# Reading a nanobody's interface with a 2Fe-2S ferredoxin

The binder covers an acidic stretch of helix and an adjoining loop that carries a phenylalanine. This surface belongs to a 2Fe-2S ferredoxin from Hyphomicrobiales, and the binder is a 118-residue nanobody. All structures and outcomes here are computed predictions, and none comes from an assay.

Target sequence: MTRLIVTAGDGTRHEVEAADGLSLMEALRPLDIGIAGECEGSAACASCHVWVADAWIARLPEPEDAEADMLDCAFNTRAGSRLSCQLRVGPELEGLEVTVPHA

Starting binder: EVQLVESGGGLVQPGRSLTLSCAASGFTSSYYPMGWYRQAPGKQRELVAAILLENTGYADSVKGRFTISRDNAKNSIYLQMNSLRPEDTALYYCARKEKGALWEDGVWGQGTQVTVSS

Structure prediction before any mutation:
Amino acid sequence: MTRLIVTAGDGTRHEVEAADGLSLMEALRPLDIGIAGECEGSAACASCHVWVADAWIARLPEPEDAEADMLDCAFNTRAGSRLSCQLRVGPELEGLEVTVPHA
Amino acid sequence: EVQLVESGGGLVQPGRSLTLSCAASGFTSSYYPMGWYRQAPGKQRELVAAILLENTGYADSVKGRFTISRDNAKNSIYLQMNSLRPEDTALYYCARKEKGALWEDGVWGQGTQVTVSS
């Protein structure tokens, strides 16, 4: 199990224990806080978009081309924007902080 | 020099359609993320549609009604606007950004006015 910290768009903080091997999107979707998976994790939509906290940006693998290209069409992007379906829950993500994007 | 020139705006009744065009010059538009912003009187600009390669994105307020497309031979992008509503009234801007950059740092055209009124 890996502990994740998610801030919803309204500022509400959620701590989640997620099974290793899930995508970050799968771990967050049950919270019903605006993380969807309309393309089922194929990087063909941005409905799983999250902002990764500044302290975590360099610790994560670089986005692959498909993720980066989709992010270039995504809304409310910033430097830490990632598609949560492209991140895998595991020990290296212990304590990861993300925020649900908002205007 | 990089230029984006919008056209196709006008006055239309609610429920009608318009097609906006954006002619790009000074660069190859298919290499860059391109998009449409709009700004209503007294509001901030908002991105409504974006395109790069096969990927498109739409604001929730226009999803299902607006379609962005690209014609590489004409170095142009388009916005097909169907089922127009009075709240779609705005100055519409074509925009380009660098891959990985923010839209706010991009290049923008002068805009074309769309007015939806009975």

Numbering is sequential along each chain, not by an antibody scheme. At the start, binder Pro33, Leu52, Lys97 and Gly100 gather around target Asp72, with Leu52 also meeting target Asp69. Binder Asn55 rests on target Met70, binder Ala50 on target Cys73, and binder Leu47 and Ala59 on target Phe75. This sequence is the first lead, and all mutations are in the binder.

## Design 1

Q: Will Glu98Asp let the binder engage the target more strongly in the model?

A: No, about as strongly, so the current lead stays. In CDR3, Glu98 only grazes target Asp72, and the shorter Asp98 makes no lasting contact. With the charge preserved, there is probably little to lose.

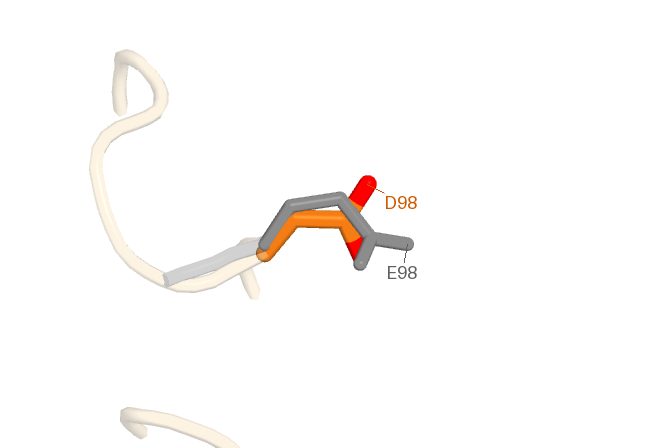
Glu98Asp, with the old side chain gray and the new one orange; target residues, blue in close-ups, are too distant to appear here. These views use one predicted model apiece and draw its polar contacts as dashes; some don't hold up in repeat predictions, and the text doesn't count them.

## Design 2

Q: Does the Leu53Tyr, Tyr58Leu variant lose or gain predicted affinity relative to the current lead?

A: It gains predicted affinity and becomes the lead. In CDR2, Leu53 hardly reaches target Asp69, whereas Tyr53 lies against it. Position 58 only brushes target Phe75 with either side chain. The ring's added contact is a plausible cause, but neither mutation is tested alone.

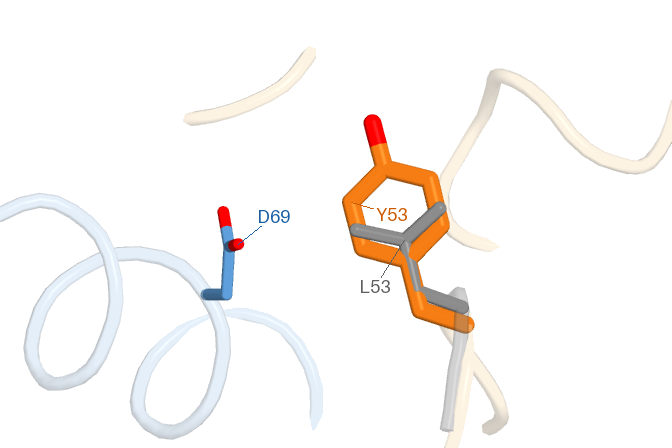
Leu53Tyr beside target Asp69.

## Design 3

Q: Up, down or flat: how does Ala50Trp affect predicted binding?

A: Down, steeply, and the mutation is dropped. Ala50 in CDR2 sets its methyl group against target Cys73, while the tryptophan variant has no reliable pose. The bulky indole probably cannot fit where the proteins approach so closely.

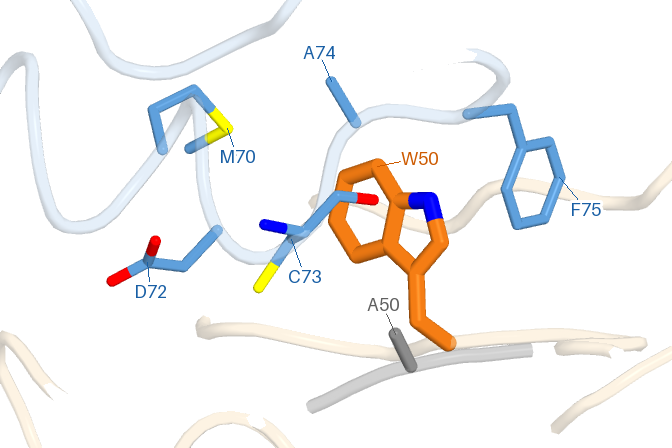
Ala50Trp among target Met70, Asp72, Cys73, Ala74 and Phe75.

## Design 4

Q: Is the Asn55Met, Leu58Tyr, Lys99Arg variant a gain, a loss or neutral for predicted binding?

A: A large loss, so the current lead stands. In CDR2, Met55 keeps the asparagine's contact with target Met70 and adds target Asp69, while Tyr58 remains marginal to target Phe75. In CDR3, Arg99 forms salt bridges with target Asp69 and Asp72, which Lys99 only skims.

However, binder Tyr53 loses its hold on target Asp69. The new side chains may crowd it away, though no single mutation can be blamed. Added salt bridges do not guarantee a better design.

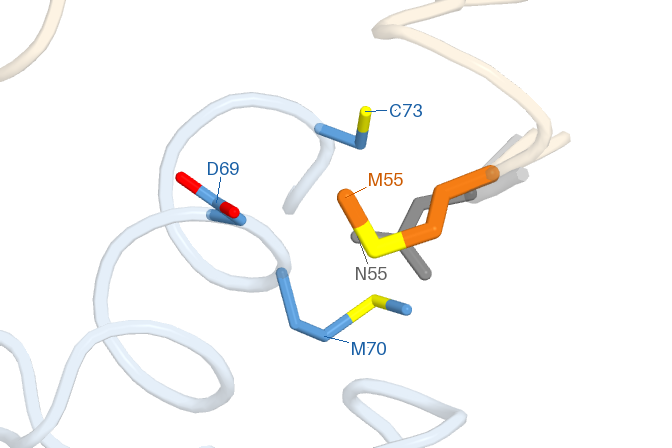
Asn55Met with target Asp69, Met70 and Cys73.

## Design 5

Q: Is the Gly57Ile, Leu58Met, Lys97His variant expected to bind better or worse than the current lead?

A: Far worse, with no dependable pose, and it is set aside. Lys97 in CDR3 forms a salt bridge with target Asp72, which a shorter, mostly neutral histidine is unlikely to preserve. Ile57 also adds bulk where glycine lightly touches target Cys73 and Phe75, next to the peripheral position 58. These effects cannot be separated.

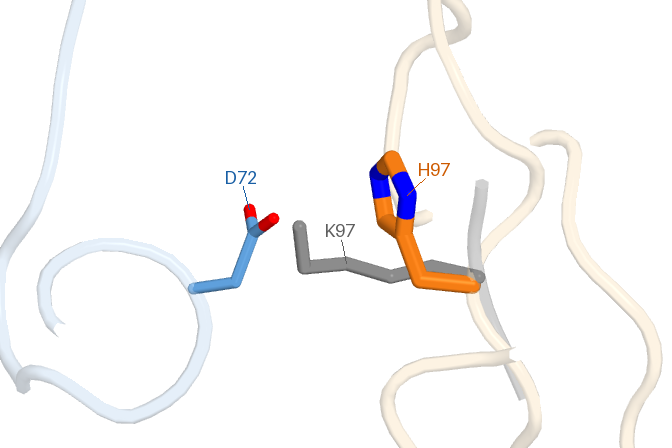
Lys97His near target Asp72, with the variant overlaid on the earlier design's pose.

## Design 6

Q: Are Pro33Leu, Lys99Arg and Leu102Pro together favourable for predicted binding?

A: No, strongly unfavourable, and none is kept. The variant cannot be placed with confidence. In the current lead, Pro33 of CDR1 sits against target Asp72, Lys99 makes only glancing contacts and Leu102 has no steady partner. Because proline restricts the backbone, removing one from CDR1 and adding one to CDR3 could reshape either loop.

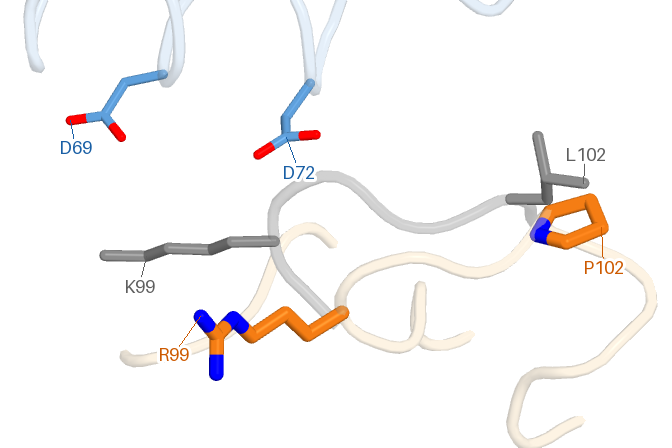
Lys99Arg and Leu102Pro overlaid on the earlier pose, with target Asp69 and Asp72.

## Design 7

Q: Will Leu58Met, Ala59Lys and Gly100Arg let the binder engage the target more strongly in the model?

A: Yes, more strongly, and all three enter the lead. Gly100 in CDR3 offers only a backbone hydrogen bond to target Asp72. Arg100 keeps it, forms a salt bridge with target Asp65, rests on target Ala68 and hydrogen-bonds to the backbone of target Pro63. Binder Lys99 also gains a salt bridge with target Asp69.

In CDR2, Lys59 lies on target Phe75 as alanine does, and Met58 still only brushes it. A long, positive side chain reaching along an acidic helix is an attractive explanation, although this design does not isolate it.

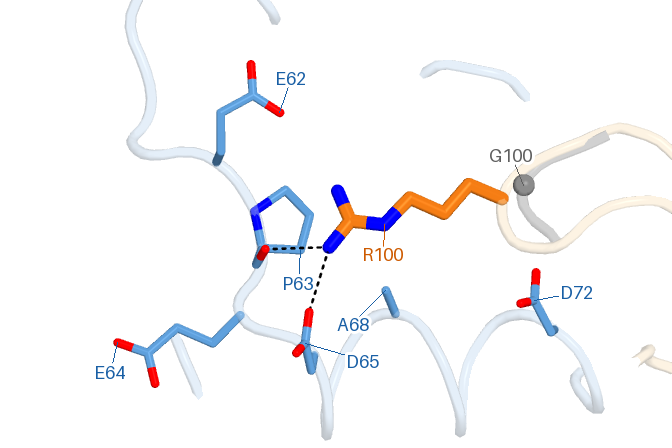
Gly100Arg with target Glu62, Pro63, Glu64, Asp65, Ala68 and Asp72.

## Design 8

Q: Does Lys99Arg alone lose or gain predicted affinity relative to the current lead?

A: Neither, so lysine stays. Its salt bridge with target Asp69 gives way to faint arginine contacts with target Asp69 and Asp72, and binder Arg100 loses its bond to target Pro63. Those interactions may matter little while the positive charge remains.

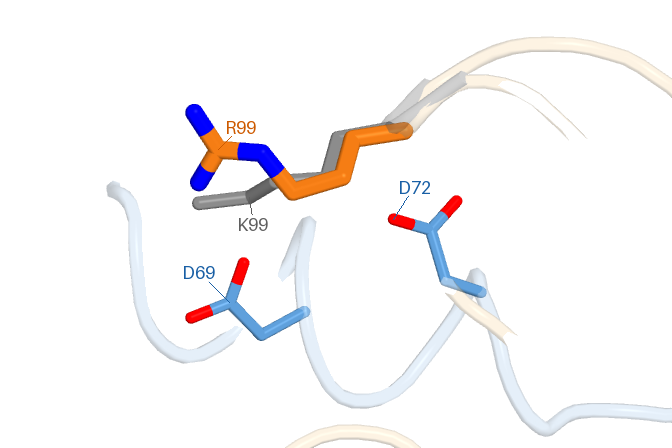
Lys99Arg beside target Asp69 and Asp72.

## Design 9

Q: Up, down or flat: how does Ala101Gly affect computed binding?

A: Up, making this the current lead. Position 101 scarcely meets target Asp72 before or after, but its CDR3 neighbour changes partners. Arg100 gives up target Pro63 and gains salt bridges with target Asp69 and Asp72, plus a hydrogen bond to the backbone of target Ala68. Glycine's flexibility may let the arginine settle among the acids.

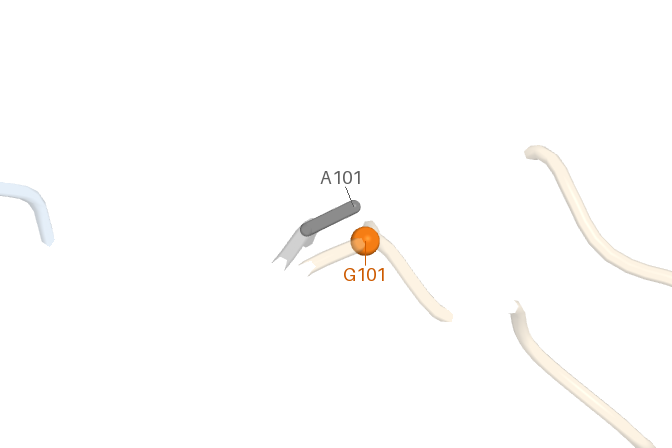
Ala101Gly, with no target residue near enough to draw.

## Design 10

Q: Is Met58Trp a gain, a loss or neutral for predicted binding?

A: A large loss, and methionine stays. Both side chains merely graze target Phe75, so the contacts do not explain the result. The indole might disturb the binder's own structure around CDR2.

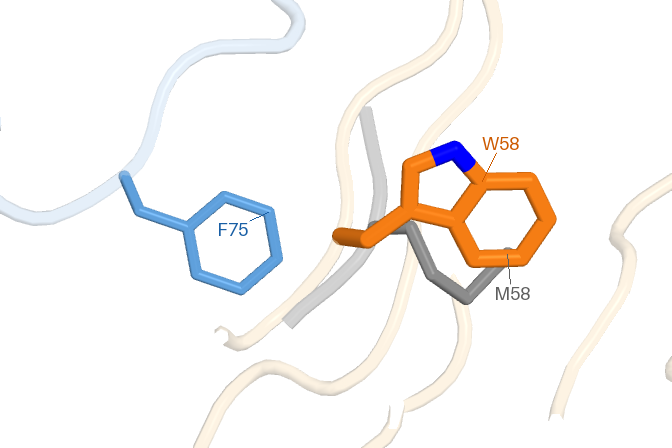
Met58Trp near target Phe75.

## Design 11

Q: Is the Ala50Asp variant expected to bind better or worse than the current lead?

A: Far worse, so alanine remains. The pose shifts, and position 50 trades target Cys73 for Phe75. Binder Leu52 and Tyr53 leave target Asp69, and binder Asn55 leaves target Met70. New contacts from binder Leu47, Asp60 and Arg100 to target Asn76, Ala103 and Asp65, respectively, do not compensate. Together with Ala50Trp, this suggests a snug site that accepts neither bulk nor negative charge.

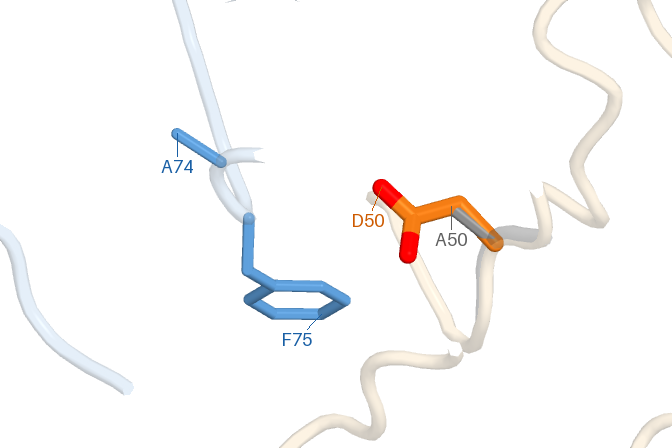
Ala50Asp with target Ala74 and Phe75, the old binder overlaid on the new pose.

## Design 12

Q: Are Arg100Val, Gly101His and Trp103His together favourable for modelled binding?

A: No, highly unfavourable, and the current lead holds. No trustworthy pose emerges. Valine cannot reproduce the arginine's salt bridges with target Asp65, Asp69 and Asp72. Binder Gly101 and Trp103 only skim target Asp72, but replacing them could alter the shape of CDR3, so all three mutations may contribute.

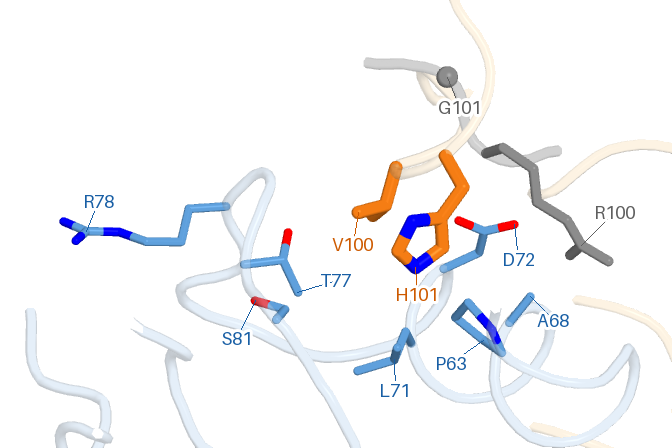
Arg100Val and Gly101His overlaid on the earlier pose, with target residues including Pro63, Ala68, Leu71 and Asp72.

## Design 13

Q: Will Arg100Asn let the binder engage the target more strongly in the model?

A: No, less strongly, so arginine is kept. Asn100 retains just the backbone hydrogen bond to target Asp72. The arginine's salt bridges and contacts with target Ala68 vanish, as does the bridge from binder Lys99 to target Asp69. This single mutation isolates the value of Arg100, which probably lies in its charge and reach.

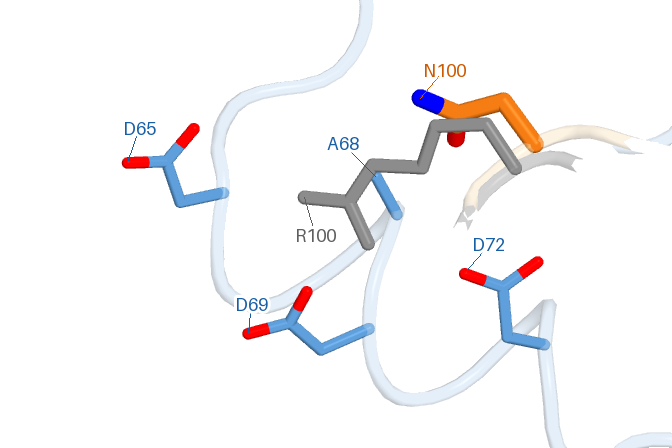
Arg100Asn with target Asp65, Ala68, Asp69 and Asp72.

## Design 14

Q: Does Met58Val lose or gain predicted affinity relative to the current lead?

A: Neither, and the lead is unchanged. Valine, like methionine, has only slight contact with target Phe75. The position seems to tolerate modest aliphatic side chains much better than tryptophan.

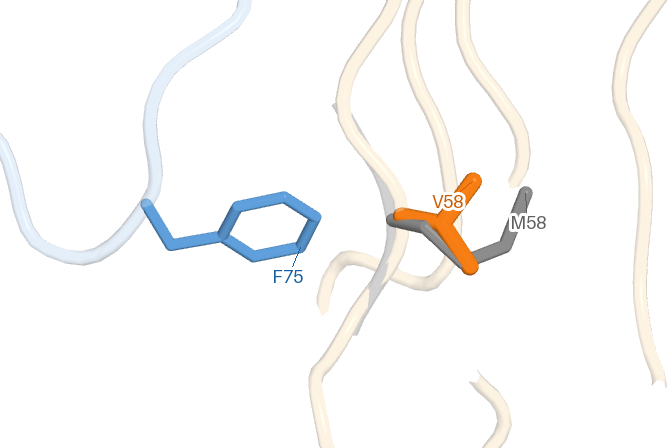
Met58Val near target Phe75.

## Design 15

Q: Up, down or flat: how do Pro33Tyr, Tyr53Lys and Met58Leu together affect predicted binding?

A: Sharply down, and none is carried forward. The model finds no convincing pose. Tyr33 may be too large for the proline's place against target Asp72, while Lys53 removes the ring lying on target Asp69, despite offering a complementary charge. Leu58, present in an earlier lead, is a less likely cause.

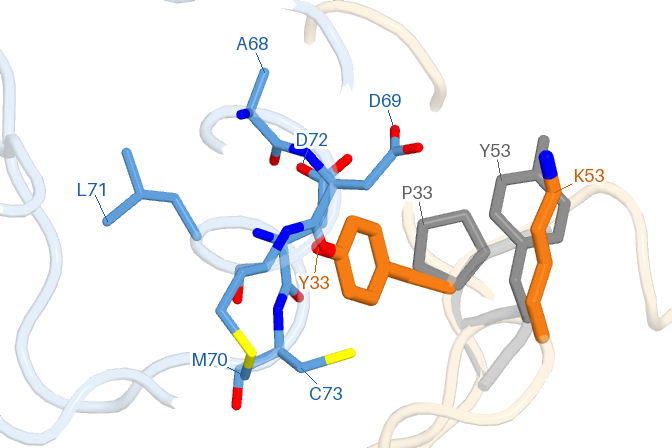
Pro33Tyr and Tyr53Lys overlaid on the earlier pose, with target Ala68 through Cys73.

## Design 16

Q: Is the Pro33His, Leu52Asn, Tyr53Asn variant a gain, a loss or neutral for computed binding?

A: A large loss, leaving the current lead in place. The variant's pose is uncertain. All three original residues fit against target Asp69, Asp72 or both, and the more polar replacements may fail to reproduce that fit. Even an acidic surface appears to need close packing.

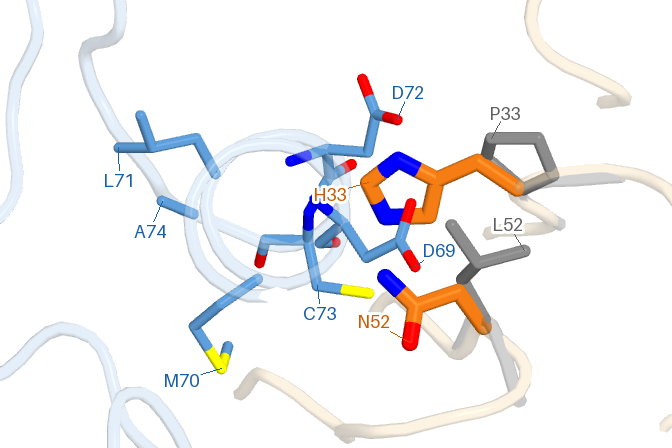
Leu52Asn and Pro33His overlaid on the earlier pose, with target Asp69 through Ala74.

## Design 17

Q: Is the Asn55Met, Lys59Ala variant expected to bind better or worse than the current lead?

A: Far worse, and both mutations are dropped. Met55 keeps target Met70 and adds target Asp69, while Ala59 still meets target Phe75, so the contacts offer no clear reason. Met55 also appears in the large loss of Design 4, which casts suspicion on it, but removing a positive charge near an acidic target may matter too.

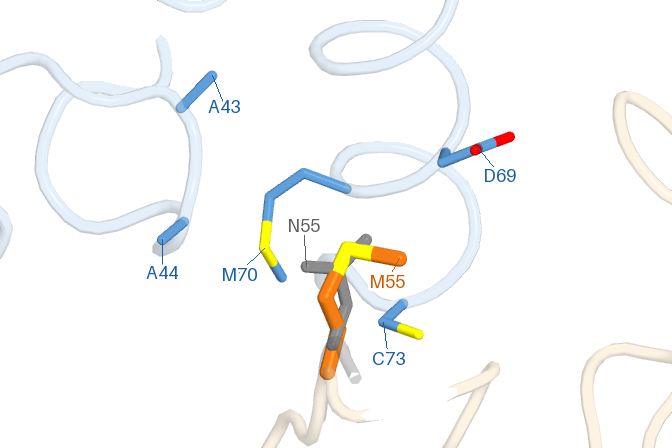
Asn55Met with target Ala43, Ala44, Asp69, Met70 and Cys73.

## What this target wants from a binder

The best overall is Design 9, which has a confidently modelled interface and far better predicted binding than the start. It carries Leu53Tyr, Tyr58Met, Ala59Lys, Gly100Arg and Ala101Gly.

Final binder: EVQLVESGGGLVQPGRSLTLSCAASGFTSSYYPMGWYRQAPGKQRELVAAILYENTGMKDSVKGRFTISRDNAKNSIYLQMNSLRPEDTALYYCARKEKRGLWEDGVWGQGTQVTVSS

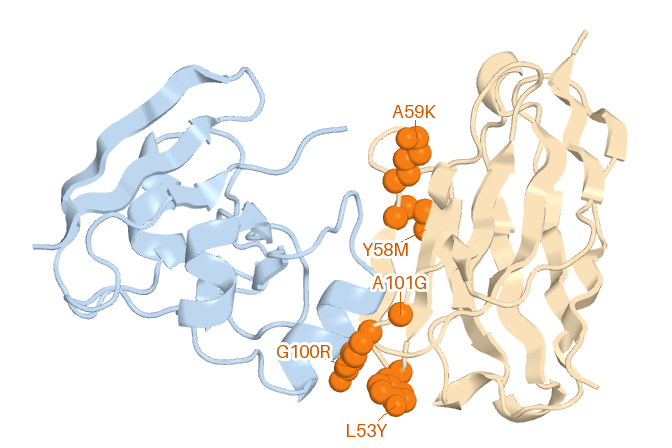
The final complex, with the target pale blue, the binder pale orange and side chains that differ from the start as orange spheres.

The predictions favour long, positive CDR3 side chains facing the acidic helix. Binder Lys97 pairs with target Asp72, binder Lys99 with target Asp69, and binder Arg100 with both of these and target Asp65. Single mutations support arginine at 100 and glycine at 101, while position 99 accepts lysine or arginine.

Around these charges, the favoured designs keep a close fit: binder Pro33, Leu52 and Tyr53 against the target's aspartates, binder Asn55 on target Met70, a small binder Ala50 on target Cys73, and binder Leu47 and Lys59 on target Phe75.

The clearest things to avoid are bulk or negative charge at binder position 50, tryptophan at 58 and a short, neutral side chain at 100. The predictions also argue against methionine at 55 and against replacing Pro33, Leu52, Tyr53 or Lys97, although that evidence comes only from combined mutations.